# A minibinder against Chloroflexota adenylate kinase

Target, adenylate kinase from Chloroflexota: MIYFIVGAPRAGKSLLSQRLCTTLKVGWVSTDLLMELLRVANAAGRKMKWDAAPEAITTNAQWFFPYLERFVWGVSSLVDNYVIEGVDFLPAQVAQLSTQYPIRAVFLGCSRLTLEDLNQYAGRSGYGRLPEELRRQIVEDVPCWSAFIRQEAERFGYAYVDMASDFSQRLVEAEGVLTLHV

Starting binder: MSEEMREKLEEILRRNFKDVDLTIEFNDDPDNESFTISYGDKKMFFLAELAEPFYDMLKMLDGER

Folding the sequences together gives this model.
Amino acid sequence: MIYFIVGAPRAGKSLLSQRLCTTLKVGWVSTDLLMELLRVANAAGRKMKWDAAPEAITTNAQWFFPYLERFVWGVSSLVDNYVIEGVDFLPAQVAQLSTQYPIRAVFLGCSRLTLEDLNQYAGRSGYGRLPEELRRQIVEDVPCWSAFIRQEAERFGYAYVDMASDFSQRLVEAEGVLTLHV
Amino acid sequence: MSEEMREKLEEILRRNFKDVDLTIEFNDDPDNESFTISYGDKKMFFLAELAEPFYDMLKMLDGER
């Protein structure tokens, strides 16, 4: 089984991935670094930039999809269970992969985000030290990104979990979506 | 992980990331055989059994150059 944990930036994907890896005793990869490497190698060398427009999200996901598909093919032939998490692929693409591979997916978002939330969630890892302009952009873009992901998840019949409130309870809910049929 | 697979990973990374501060580290602990790729302050962890899937995905970059 391949477990996809997908959605907006800052929605708790890494925390859910860690929980699932502990519960299932399986490996985990974030596609964020993988996507960074691919962009650097292709001279597409795009600096980190928040772009919550649905067209930009879709274009990035379409560019990444051939690499994701190749990686999923290799993983599915070697391991029984694996967790793949990221922001760079969409419900439509997960639905397409699900025709060929045993996949469970949950989509996460955050419908509300404040500067205070960003500072608390970031902890001591440096999010509170990002330039104010970037922090304000994140606060605006994450809800917009989340709204698009919710719409697409619902359109393809995938579970969407809004992490904006009751975070610990939502995390348990999201884990339940992935493990309910185990 | 085989020495052949390590050399393949090292070569494909060197070939595709010539002027990039990228490193790969191998862990030979039988209970946690793995490799880690570092780029600046970012890290990606893989179980050693995923070395071939990762390598095969990166080979797509050779066709794009």
């Amino acid at each position: 089984m391949i477990y996809f944990i997908v959605g907006a930036p800052r929605a708790g994907k890494s925390l859910l991935s860690q929980r699932l890896c502990t519960t299932l005793k399986v490996g985990w990869v974030s596609t964020d670094l993988l996507m960074e490497l691919l962009r650097v190698a292709n001279a597409a060398g795009r600096k980190m930039k928040w772009d919550a427009a649905p067209e930009a999200i879709t274009t990035n996901a379409q560019w990444f999809f051939p690499y994701l598909e190749r990686f999923v093919w290799g993983v599915s032939s070697l391991v029984d269970n694996y967790v793949i998490e990221g922001v760079d692929f969409l419900p439509a693409q997960v639905a397409q992969l699900s025709t060929q591979y045993p996949i469970r997916a949950v989509f996460l978002g955050c419908s509300r985000l404040t500067l205070e939330d960003l500072n608390q969630y970031a902890g001591r890892s440096g999010y509170g030290r990002l330039p104010e302009e970037l922090r304000r952009q994140i606060v605006e873009d994450v809800p917009c990104w989340s709204a698009f992901i919710r719409q697409e998840a619902e359109r393809f019949g995938y579970a969407y979990v809004d992490m904006a409130s009751d975070f610990s309870q939502r995390l348990v809910e999201a884990e339940g979506v992935l493990t309910l049929h185990v | 992980m085989s020495e052949e697979m390590r050399e393949k990973l090292e070569e494909i990374l060197r070939r595709n990331f010539k002027d990039v501060d990228l490193t790969i580290e191998f862990n030979d602990d039988p209970d946690n055989e793995s490799f880690t790729i570092s780029y600046g302050d970012k890290k990606m962890f893989f179980l050693a059994e995923l070395a071939e899937p990762f390598y095969d995905m990166l080979k797509m970059l050779d066709g794009e150059r």

All structures and binding outcomes here are computed predictions, not measurements.

## The second strand and second helix

The first variant is Y39F, on the binder's second strand, where the tyrosine lies against target E36 and V40. Computed binding goes up, and this variant becomes the parent. The phenylalanine keeps only the E36 contact, so the contacts do not explain the gain. Possibly the hydroxyl is costly to bury without a good partner.

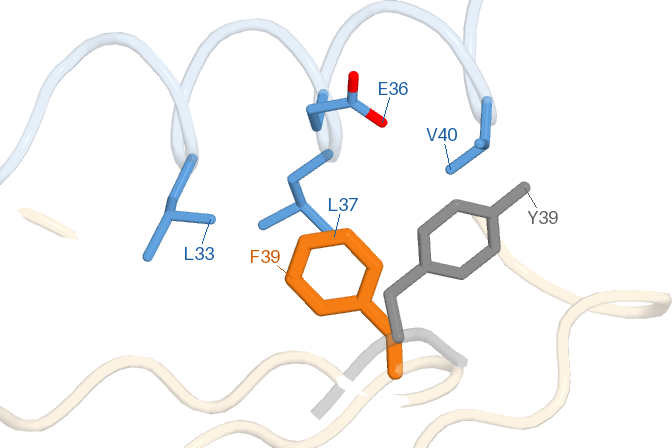
Y39F beside target L33, E36, L37 and V40, with the old side chain in gray, the new one in orange and target residues in blue. Only one of the repeated predictions is pictured each time, with dashes for its possible hydrogen bonds; the text follows the consensus of the predictions, so the two can differ.

L22Q/L61M changes a binder loop leucine that grazes target L37 and a second-helix leucine that rests on target L38, A41 and Y67. Predicted affinity falls sharply, and the parent stays. No reliable binding mode emerges. Glutamine adds polarity and methionine adds flexibility where compact hydrophobes sat, and either could be responsible.

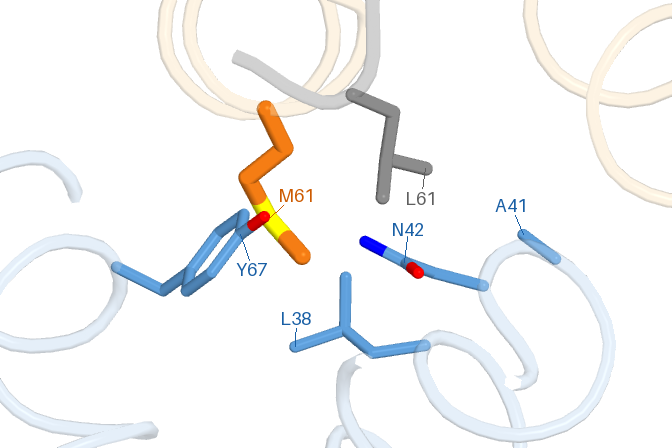
L61M, overlaid on the parent's pose, with target L38, A41, N42 and Y67.

In F39L/M57S, the binder gives up the ring next to target E36 and a second-helix methionine that reaches target L34, Y67 and F71. The calculation strongly disfavors the pair, so it is dropped. The binder's placement becomes uncertain. Serine would probably leave a polar gap among those hydrophobic side chains, though the smaller residue at 39 may share the blame.

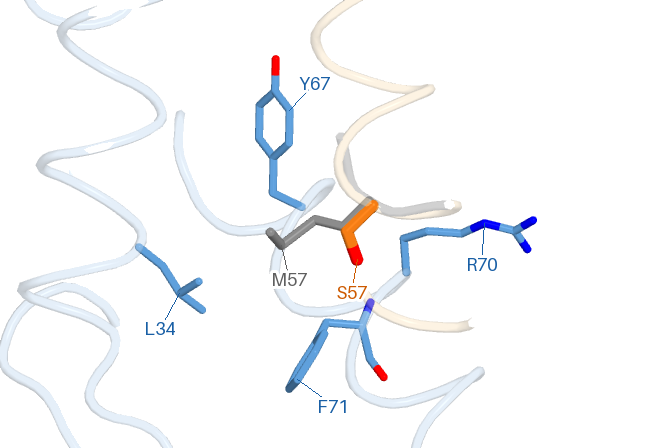
M57S, superimposed on the parent's pose, near target L34, Y67, R70 and F71.

M57Y/M60Y replaces that same methionine and binder M60, one turn along, which touches target P66, Y67 and R70. This is expected to hurt badly, and both methionines stay. The model finds no convincing complex, perhaps because rigid rings cannot fit where flexible chains did. The two effects cannot be separated.

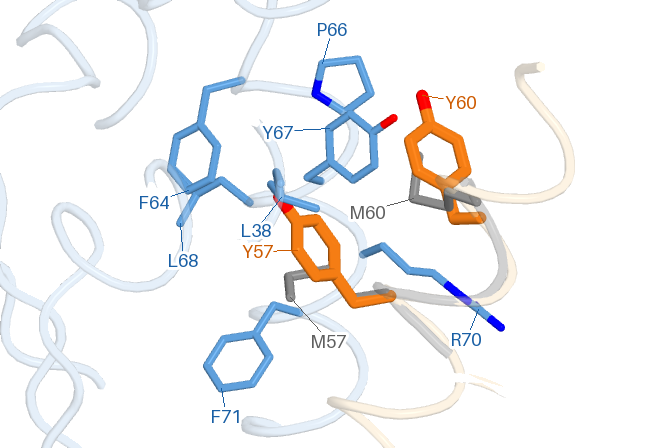
M57Y/M60Y, placed on the parent's pose, among target L38, P66, Y67, R70 and F71.

## Around target V29 and the L34–A41 stretch

Binder N16, on the first helix, only brushes target A41, while binder F46, on the third strand, sits against target V29. N16S/F46Y is far inferior by the score and is set aside. Its docking is unresolved. A hydroxyl pushed into a nonpolar patch is a plausible cause, but the serine is not tested alone.

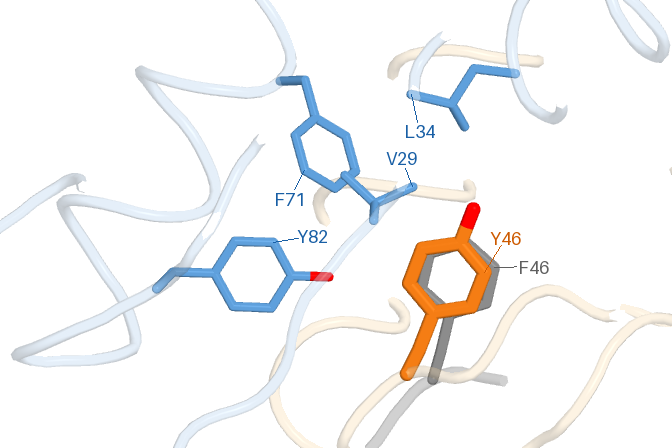
F46Y with target V29, L34, F71 and Y82.

F17L alters a binder loop residue whose ring covers target L37, V40 and A41. Predicted affinity is essentially unchanged, and the parent keeps F17. Leucine holds on to V40 and A41 but loses L37, and elsewhere binder D56 stops packing against target R70. A smaller hydrophobe seems to be enough here.

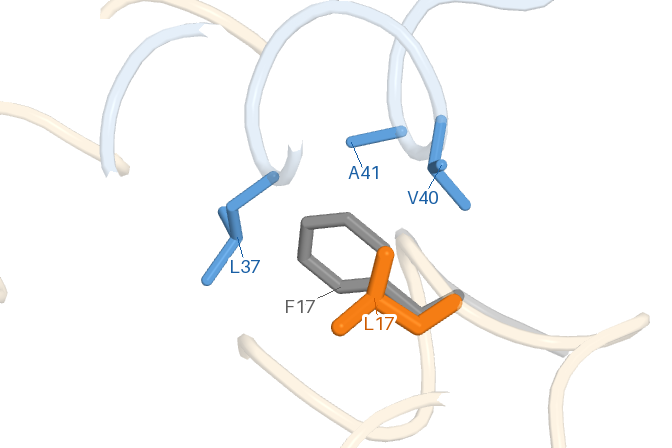
F17L next to target L37, V40 and A41.

F54L/L58F swaps two side chains on the binder's second helix. F54 contacts target L34 and L37, and L58 lightly touches target L37 and L38. Computed binding drops steeply, so the swap is discarded. No trustworthy pose remains. Since composition is unchanged, the position of the bulk probably matters: the swap may open a hollow at 54, crowd 58, or both.

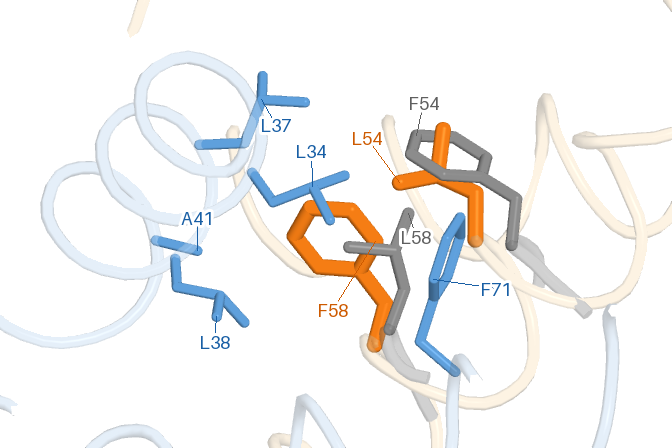
F54L/L58F with target L34, L37, L38, A41 and F71.

F39R puts a positive charge in place of the binder ring that lies on target E36. The calculation disfavors it, and F39 stays. Arginine does form a salt bridge with E36, but binder K42 loses its packing on target L33 and E36. The new ion pair may simply compete with the neighboring lysine, at the price of a nonpolar ring.

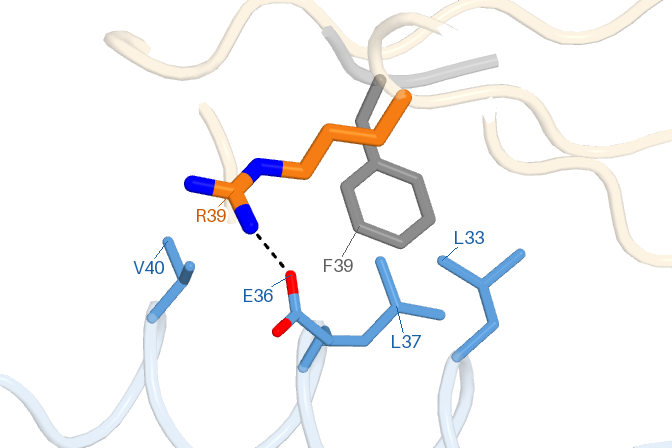
F39R among target L33, E36, L37 and V40.

## Around target R70, Y67 and A41

D56E/M60V changes two residues of the binder's second helix. D56 packs against target R70 and forms a salt bridge with it, while M60 meets target P66, Y67 and R70. Predicted affinity rises substantially, and this variant is the new parent. E56 keeps the R70 interactions and also reaches target W73, and V60 retains all of methionine's partners.

Farther away, binder F46, E49 and L50 gain contacts with target L34, Y82 and V29, respectively, while binder K42 loses target L33 and binder M44 loses target L34. A longer acid and a more compact hydrophobe may let the helix seat better, but neither can be credited alone.

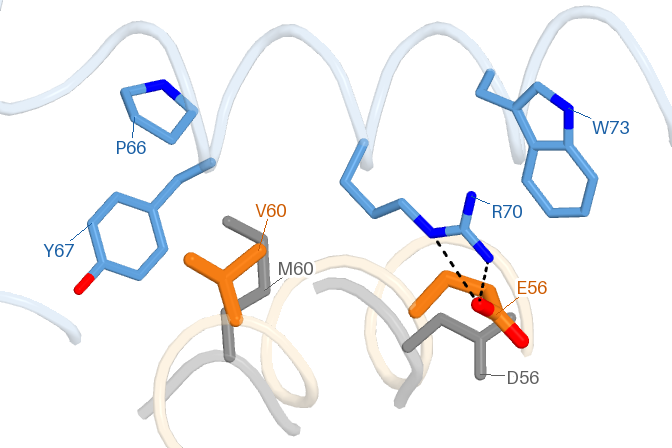
D56E/M60V with target P66, Y67, R70 and W73.

Next is L61I/E64D. Binder L61 contacts target L38, A41 and Y67, and E64, in the binder's tail, hydrogen-bonds to target N42 and Y67. The variant is inferior by the score and is not kept. Isoleucine touches only L38, and aspartate has no lasting target contact. Earlier branching at 61 and a shorter chain at 64 both appear to cost reach.

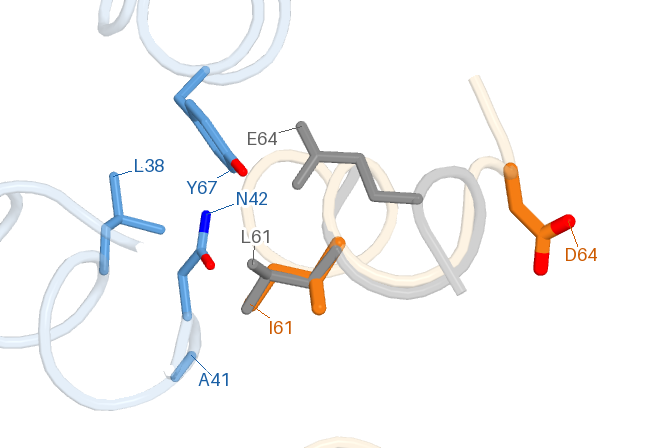
L61I/E64D near target L38, A41, N42 and Y67.

V60W exchanges the binder valine that rests on target P66, Y67 and R70 for tryptophan. Computed binding goes down a long way, and valine stays. The complex can no longer be modelled with confidence. This site accommodates methionine and valine but apparently lacks room for a large ring, which also fits the earlier variant containing Y60.

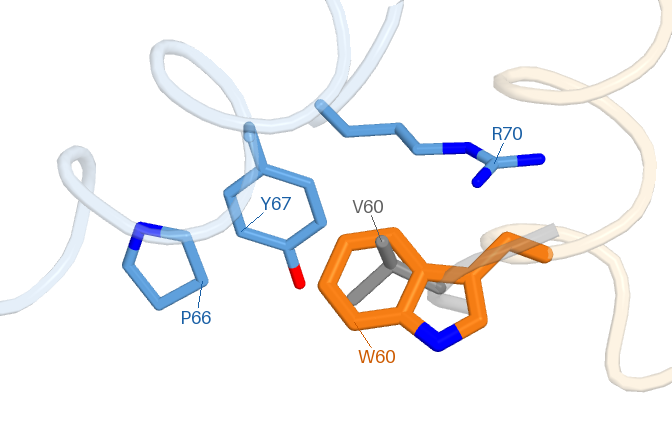
V60W beside target P66, Y67 and R70.

D19W/K59D changes a binder loop aspartate with no stable target contact and a second-helix lysine whose positive charge lies near target R70. The pair is expected to hurt greatly, so the parent stands. Yet W19 packs on target A41 and hydrogen-bonds to the backbone of target V40, and D59 forms a salt bridge with R70. Binder E56 loses its packing on R70, suggesting competition between the acids, but the contacts do not account for so large a loss.

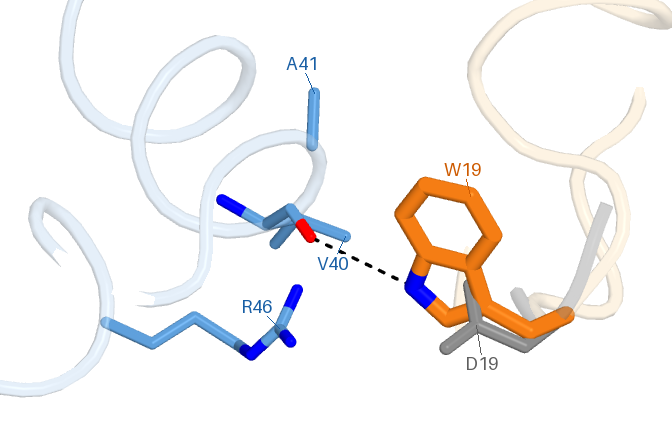
D19W with target V40, A41 and R46.

E64L replaces the binder glutamate that hydrogen-bonds to target N42 and Y67. Predicted affinity falls, and E64 is retained. Leucine makes no persistent target contact. Binder F39 also loses target E36 and L37, and binder F46 loses target L34. Together with the aspartate variant, this suggests that the position benefits from both length and a polar tip.

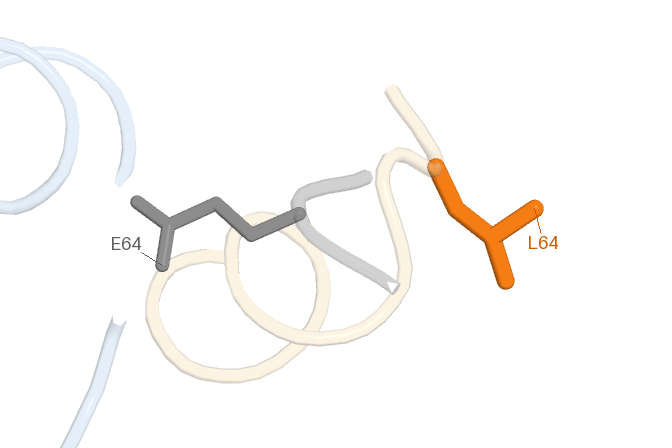
E64L, with the parent laid onto the new pose and no target residue near enough to draw.

## Around target L33, L37 and V40

G40E/M44L alters a binder loop glycine with no regular target contact and a third-strand methionine that lies on target L33 and L37. The calculation strongly favors this variant, which becomes the parent. L44 keeps both partners and adds target E36, while E40 only skims target V40. Binder E49 gains a hydrogen bond to target Y82 and binder P53 gains target V79, though binder F39 loses E36. Leucine may fit more snugly, and replacing glycine may steady the loop, but their shares are unknown.

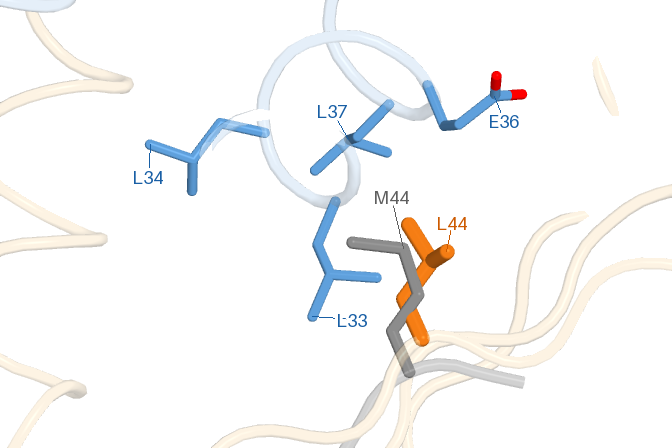
M44L with target L33, L34, E36 and L37.

E40V/F54E changes the binder glutamate at the edge of target V40 and the binder ring against target L34 and L37. Computed binding goes down markedly, and the parent is unchanged. No dependable pose is found. Burying an acid against two leucines is the likelier cause, although valine could also strain the loop.

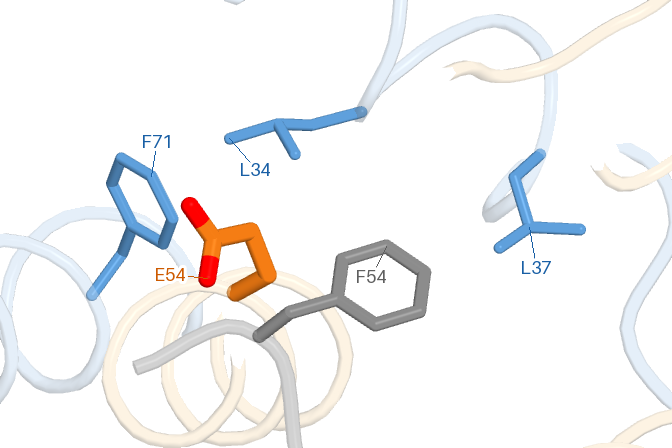
F54E, overlaid on the parent's pose, with target L34, L37 and F71.

## The whole interface

The best design carries Y39F/G40E/M44L/D56E/M60V. It is far superior to the start by the score, and its interface is predicted with confidence.

Final binder: MSEEMREKLEEILRRNFKDVDLTIEFNDDPDNESFTISFEDKKLFFLAELAEPFYEMLKVLDGER

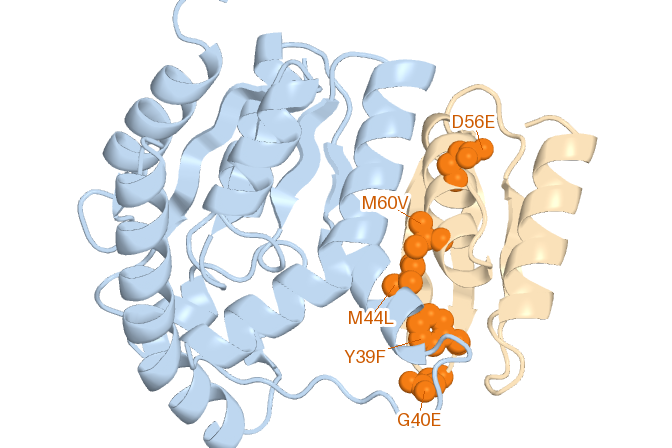
The final complex, with the target in pale blue, the binder in pale orange and side chains that differ from the start as orange spheres.

The predictions favor a binder that covers the target's hydrophobic helical face, especially L33, L34, L37, L38, Y67 and F71, with closely fitting nonpolar side chains. Binder L44, F46, F54, M57 and L61 form that center, with L50 and P53 extending it toward target V29, V75 and Y82. Phenylalanine is preferred at binder position 39, either phenylalanine or leucine serves at 17, and 60 suits a modest hydrophobe such as valine.

At the rim, the predictions favor long polar side chains: binder E56 at target R70 and W73, K42 at target E36, and E49 at target Y82. Glutamate is also preferred at binder position 64, although its hydrogen bonds are not among the final design's contacts. Avoid large rings at 60 and extra charges that may compete for an already paired target residue. Variants that put polar groups into the center or shift its bulk also fare poorly in the calculation, though that evidence comes from paired substitutions.